Reading the interface of a minibinder against a phage protein

The target is a phage protein, or possibly one domain of it. Its binding site combines a strand and a short helical turn with the face of a long helix, which is largely nonpolar but ends in charged residues.

The target sequence is: MKLKMHTPDGSVIVESNLVTQFYPDFDSGGELTTIETVSPTGETFSVKVKHSFMQVTGALATAWSVDEKKAEGAAQ

The starting design, a helical minibinder of 89 residues, is: SREDRARRNSWIERRALFKLIQDFKKALGDAGLFLLVELFDVVNDDSLSDKEKDEEMEKLVKKYGPKAKQLVKKFKAFLARYEELFGNQ

Co-folded model of the target and the binder:
């Protein structure tokens, strides 16, 4: 699922299915969150978003809940 | 480093988030997933005090029925674990 997130320099699109890691940016005092993704070719990318860790967690919970709904429907 | 530890902890907590989603879905189906999203919205509302957040969560329990009591407890345990793993200076 494509998530539009804000950075200090503008908006970025984060593909929730490609997210491997996310954690607070300690240098910002937790105002930013680092999100790491992996491309289909195995390349790792990192972006710092202007969202707290718990805000990023909630956004990913939303995106992955959609995937869980879809998986439950398919399993029947 | 602190970042390296956070990256390792993120891997563990990513799995915990998937399990939380499954637990909510199993308990209340699609309504459970809506409840989980609403709980994150409450906790992320910076205009609410900790007391006001607890009151909003109690309103959600009334909205979704008695099965939501256990789910809110699981959600709070999940938050406490995240705060322990990432909240230290």
């Amino acid at each position: 699922m494509k998530l539009k997130m804000h950075t200090p320099d503008g908006s970025v699109i984060v593909e929730s299915n490609l997210v491997t890691q996310f954690y607070p940016d300690f240098d910002s005092g937790g105002e930013l969150t680092t999100i790491e993704t992996v491309s289909p070719t195995g390349e790792t990318f990192s972006v710092k978003v202007k969202h707290s860790f718990m805000q990023v967690t909630g956004a990913l919970a939303t995106a992955w809940s959609v995937d869980e709904k879809k998986a439950e429907g398919a399993a029947q | 480093s602190r970042e390296d530890r956070a990256r390792r902890n993120s891997w563990i907590e990513r799995r915990a988030l998937f399990k939380l989603i499954q637990d909510f879905k199993k308990a209340l189906g699609d309504a459970g997933l809506f409840l989980l999203v609403e709980l994150f919205d409450v906790v992320n509302d910076d205009s609410l005090s900790d007391k006001e957040k607890d009151e909003e969560m109690e309103k959600l329990v009334k909205k979704y029925g008695p099965k939501a009591k256990q789910l809110v407890k699981k959600f709070k345990a999940f938050l406490a674990r995240y705060e322990e793993l990432f909240g230290n200076q």

All structures and changes in binding described here are computed predictions, not laboratory measurements. Each mutant makes replacements in the binder, starting from the best design so far, and is compared with that design.

What does R2I+S10F do, given that the binder's Arg2 rests on target Phe26 and its Ser10 hydrogen-bonds to target Gln21 and the Phe22 backbone? This first-helix mutant is a poorer predicted binder and is dropped. It has no reliable modelled placement. Phenylalanine cannot supply serine's side-chain hydrogen bonds, but either replacement could be responsible.

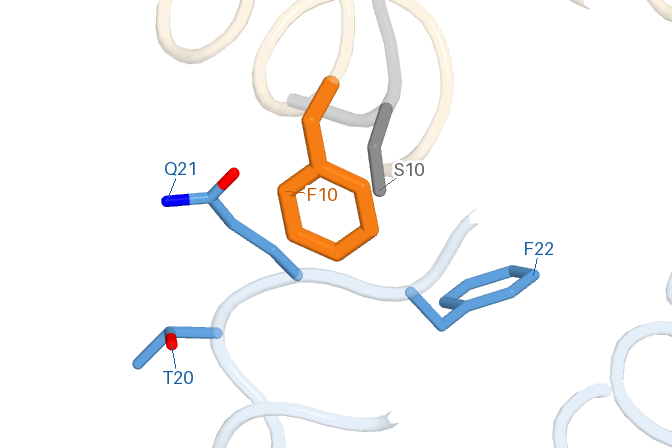
Binder S10F, with the old side chain gray, the new one orange, and target Thr20, Gln21 and Phe22 blue. These views use one predicted model apiece and draw its polar contacts as dashes; the discussion ignores those that don't recur across predictions.

How does R14L fare, where the first helix's Arg14 lies against target Trp64? Predicted binding is essentially unchanged, so arginine stays. Leucine touches target Phe22 and Trp64, while binder Arg7 stops packing against target Glu36, perhaps an even trade.

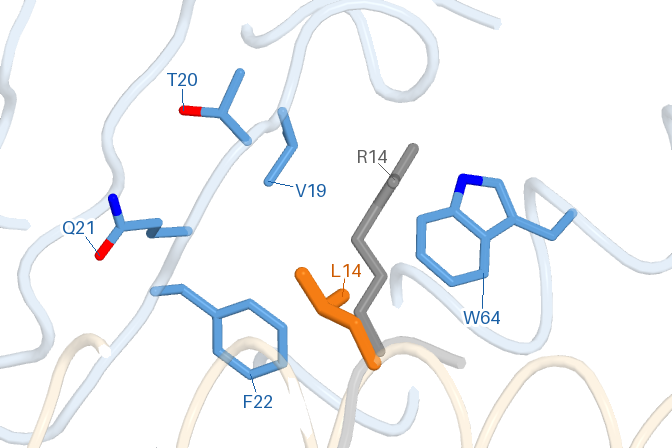
Binder R14L beside target Phe22 and Trp64.

What about L17Y+L36S, when binder Leu17 nestles against target Thr57, Ala61 and Trp64, and Leu36 in the binder's second helix makes no lasting contact? The pair is computed to be strongly unfavorable and is discarded. No dependable complex emerges. Tyrosine may be too large for the space, and serine could weaken the binder's fold.

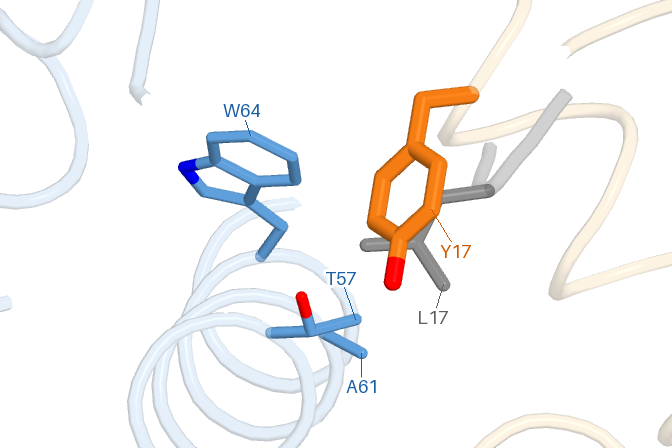
Binder L17Y among target Thr57, Ala61 and Trp64.

What follows from S10T+F40Y, which alters the binder's hydrogen-bonding Ser10 and its second-helix Phe40, lying across target Met54, Thr57, Gly58 and Ala61? The result is a far poorer predicted binder, which is not kept. Its position on the target is uncertain. The added methyl may crowd the strand, or the added hydroxyl may be buried without a partner.

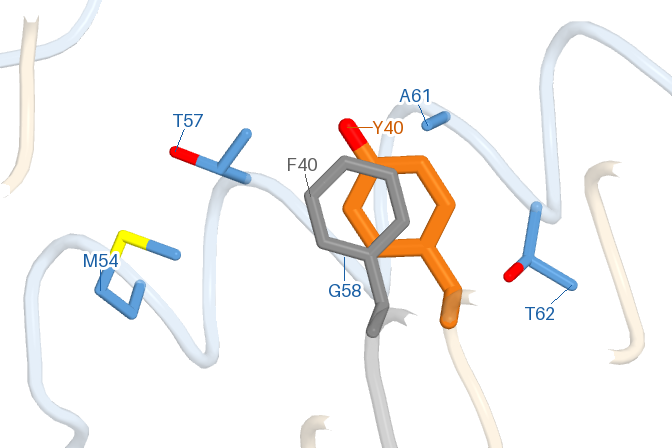
Binder F40Y over target Met54, Thr57, Gly58 and Ala61.

How does I21Y change things, where the first helix's Ile21 leans on target Trp64? It is computed to be unfavorable, and isoleucine remains. There is no trustworthy arrangement to inspect, but a compact aliphatic group plausibly fits beside tryptophan more easily than a bulky ring.

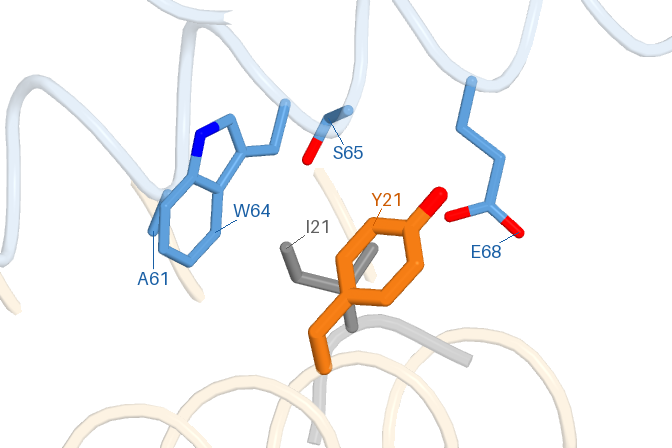
Binder I21Y near target Trp64, Ser65 and Glu68.

What comes of F18R, at a first-helix phenylalanine with no consistent target contact? This mutant is a better predicted binder and becomes the best design so far. Arg18 lies against target Trp64, and binder Lys25 now meets target Glu68. Arginine's long chain can probably reach the ring while leaving its charge exposed to water.

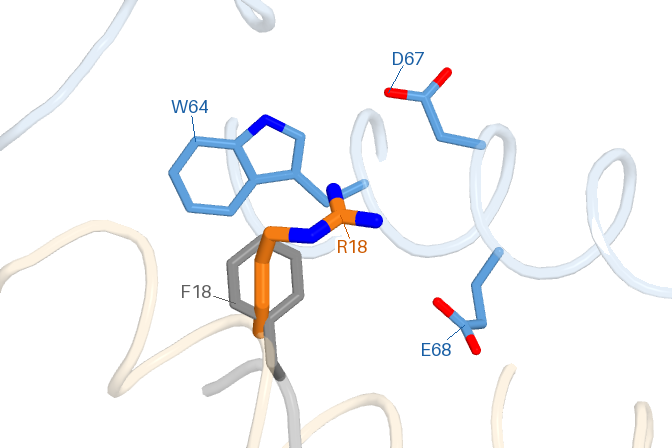
Binder F18R with target Trp64, Asp67 and Glu68.

And R14I+Y82V, when binder Arg14 now touches target Thr20 and Trp64 and hydrogen-bonds to the Val19 backbone, while Tyr82 in the binder's fourth helix currently has no stable contact? Together they are computed to be favorable, and both carry forward. Ile14 meets target Gln21, Phe22 and Trp64, Val82 meets target Phe53 and Met54, and binder Trp11 regains a backbone hydrogen bond with target Gln21. Compact nonpolar groups seem to suit these aromatic patches, though neither replacement can be credited alone.

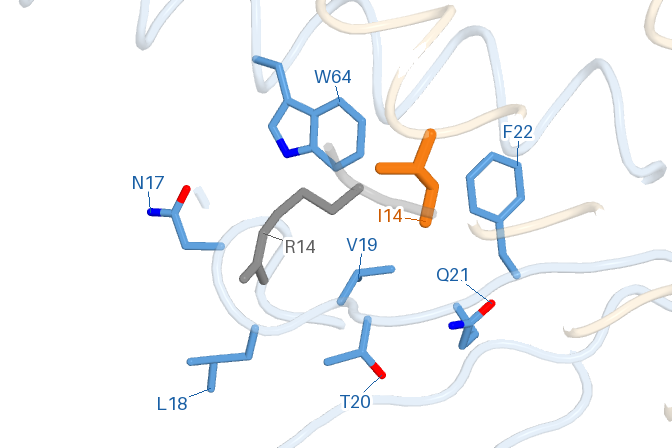
Binder R14I beside target Val19, Thr20, Gln21, Phe22 and Trp64.

What does D46Y bring to a binder loop where aspartate has no regular target partner? It is computed to be neutral and is not adopted. Tyrosine hydrogen-bonds to target Ser52 and touches Gln55, a reminder that new contacts need not improve predicted binding.

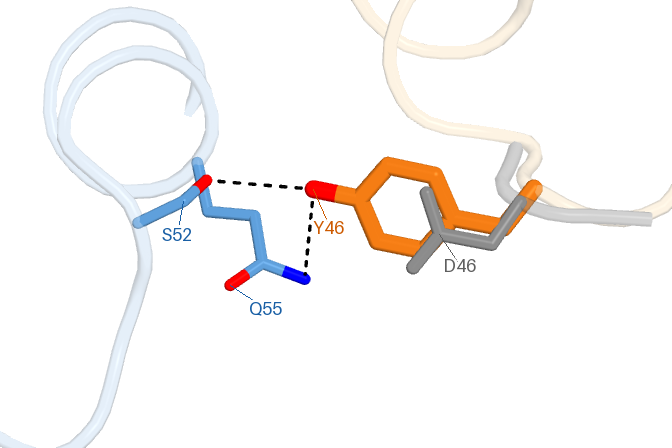
Binder D46Y near target Ser52 and Gln55.

How does R7L+R18V turn out, given that binder Arg7 hydrogen-bonds to target Tyr23 and forms a salt bridge with Glu36, while binder Arg18 rests on target Trp64? The mutant is a poorer predicted binder, so both arginines stay. Leu7 touches target Gln21 and Tyr23, Val18 still reaches Trp64, and binder Glu13 gains contact with target Phe22 and Phe53. This packing may not repay the lost polar bonds, although shortening residue 18 could also matter.

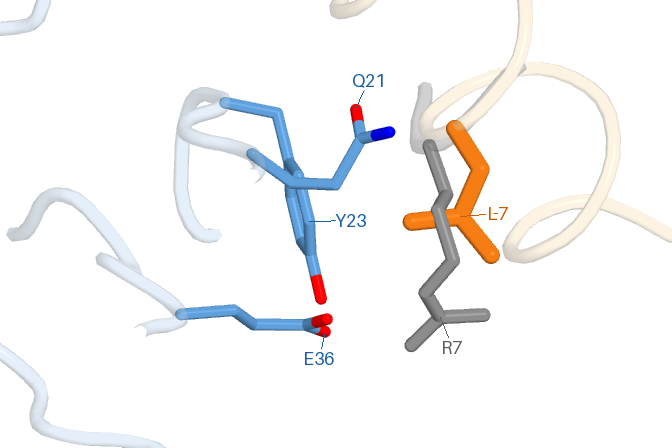
Binder R7L with target Gln21, Tyr23 and Glu36.

What happens with L17Y+K25R, where binder Leu17 still sits on target Thr57, Ala61 and Trp64, and Lys25, further along the first helix, pairs with target Glu72? This combination is computed to be highly unfavorable and is set aside. The binding arrangement cannot be resolved. Both mutants carrying Tyr17 fare badly, which suggests crowding, though neither isolates it.

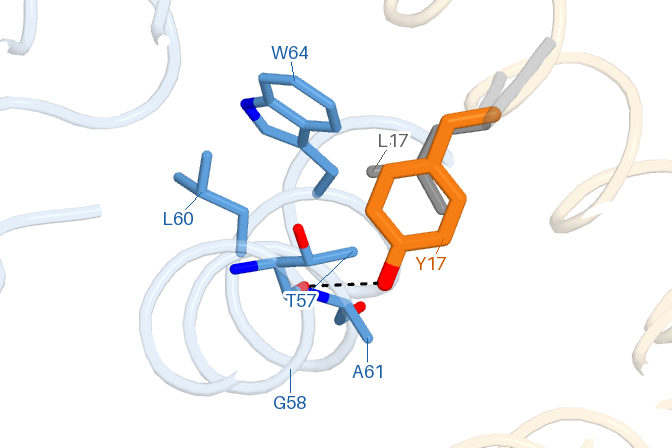
Binder L17Y facing target Thr57, Leu60, Ala61 and Trp64.

What is the effect of W11R, at a first-helix tryptophan linked to target Gln21 by a backbone hydrogen bond? It gives a better predicted binder and is kept. Arg11 lies against Gln21, which loses its hydrogen bond with binder Ser10. These contacts do not readily explain the gain.

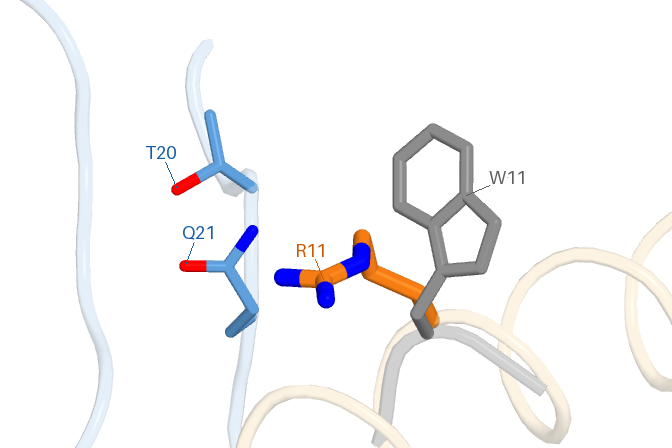
Binder W11R beside target Thr20 and Gln21.

Where does K25N+V82F lead, when binder Lys25 touches target Glu68 and forms a salt bridge with Glu72, and binder Val82 sits on target Phe53 and Met54? The pair is computed to be unfavorable and is left behind. Asn25 keeps the Glu68 contact and hydrogen-bonds to target Lys69, which now pairs with binder Asp30, while Phe82 adds target Pro24. Losing positive charge near the glutamates may cost something, as may the bulkier ring.

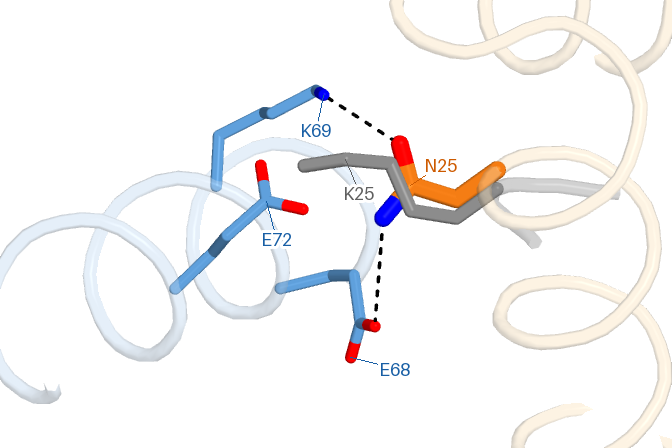
Binder K25N with target Glu68, Lys69 and Glu72.

How about D30F, where the second helix's Asp30 touches target Lys69 and lies near the similarly charged Glu72? Predicted binding holds about level, so aspartate stays. Phenylalanine contacts both residues, and binder Gln22 and Lys25 form polar bonds with target Glu68. Any relief from repulsion may be offset by losing attraction to Lys69.

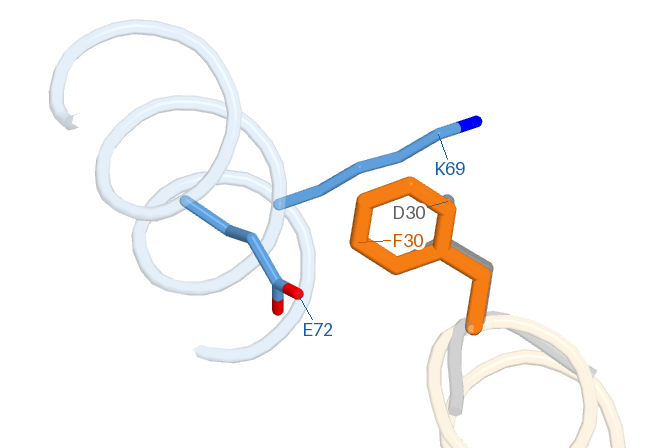
Binder D30F near target Lys69 and Glu72.

What results from E13V+F34D, when the first helix's Glu13 has no persistent contact and the second helix's Phe34 only grazes target Lys69? The mutant is a better predicted binder, and both replacements are retained. Val13 meets target Phe53, Asp34 forms a salt bridge with Lys69, and binder Gln22 and Lys25 bond to target Glu68. Each new side chain appears to match its surroundings, but their contributions cannot be separated.

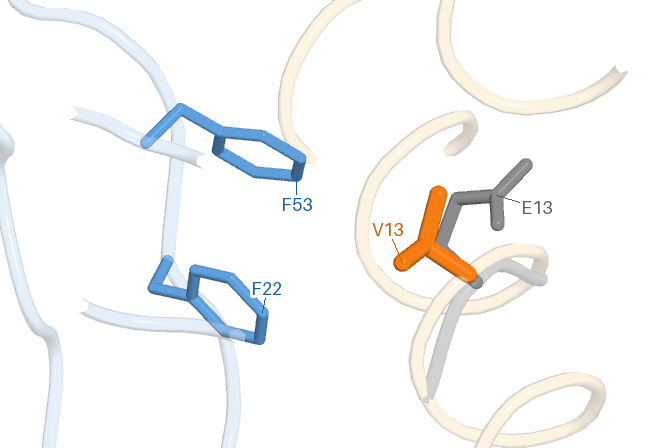
Binder E13V beside target Phe22 and Phe53.

What does R2L+S10T do, now that binder Arg2 touches target Phe26 and pairs with Asp27, while binder Ser10 touches target Gln21 and hydrogen-bonds to the Phe22 backbone? It is computed to be very unfavorable and is rejected. Leu2 keeps only the Phe26 contact, while Thr10 retains serine's contacts and also presses on Phe22. Packing is lost between binder Arg7 and target Glu36, and between binder Phe86 and target Tyr23. Threonine's branch may nudge the helix aside, and the missing salt bridge could contribute.

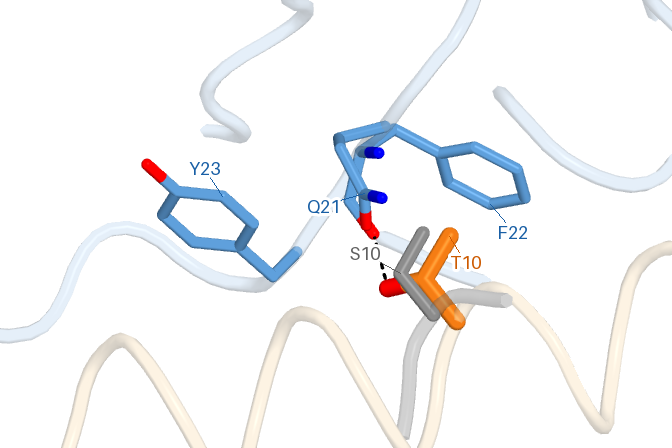
Binder S10T against target Gln21, Phe22 and Tyr23.

How does N44Y fare, where the second helix's Asn44 hydrogen-bonds to the backbone of target Met54 and touches Met54 and Gln55? This is a much poorer predicted binder, so asparagine remains. Tyrosine keeps the hydrogen bond and trades Gln55 for target Gly58, but binder Phe40 and Leu79 both lose Met54. The ring probably disrupts the packing around that methionine.

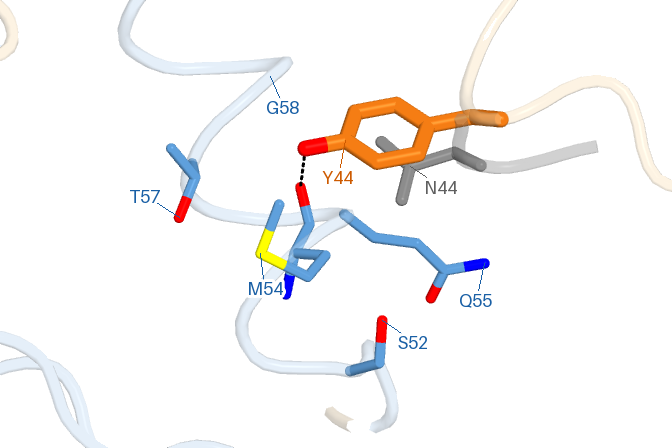
Binder N44Y with target Met54, Gln55 and Gly58.

The best design overall carries W11R+E13V+R14I+F18R+F34D+Y82V and is a far better predicted binder than the start, with a confidently modelled interface.

Its sequence is: SREDRARRNSRIVIRALRKLIQDFKKALGDAGLDLLVELFDVVNDDSLSDKEKDEEMEKLVKKYGPKAKQLVKKFKAFLARVEELFGNQ

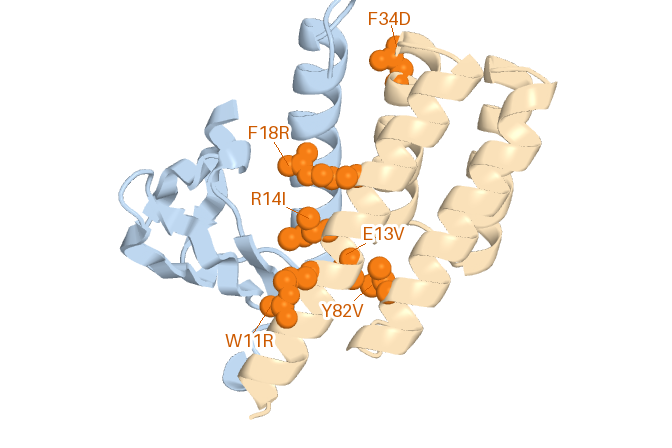
The whole final complex, with the target pale blue, the binder pale orange, and side chains that differ from the start as orange spheres.

The predictions favor a binder with closely fitted nonpolar side chains at the center. Binder Ile14, Leu17 and Ile21, joined by the long Arg18, surround target Trp64. Binder Phe40 lies over target Gly58 and Ala61, while binder Val13, Leu79, Val82 and Phe86 cover the patch at target Phe53 and Met54. Small polar residues, binder Ser10 and Asn44, reach the target's backbone.

Around the rim, the predictions favor arginine at binder position 11 and complementary charges: binder Arg2, Arg7, Lys25 and Asp34 face target Asp27, Glu36, Glu68 and Lys69, respectively. They argue against tyrosine at binder positions 21 and 44. With less certainty, since those replacements come in pairs, they also argue against enlarging positions 10, 17 and 40 or removing the rim's positive charges.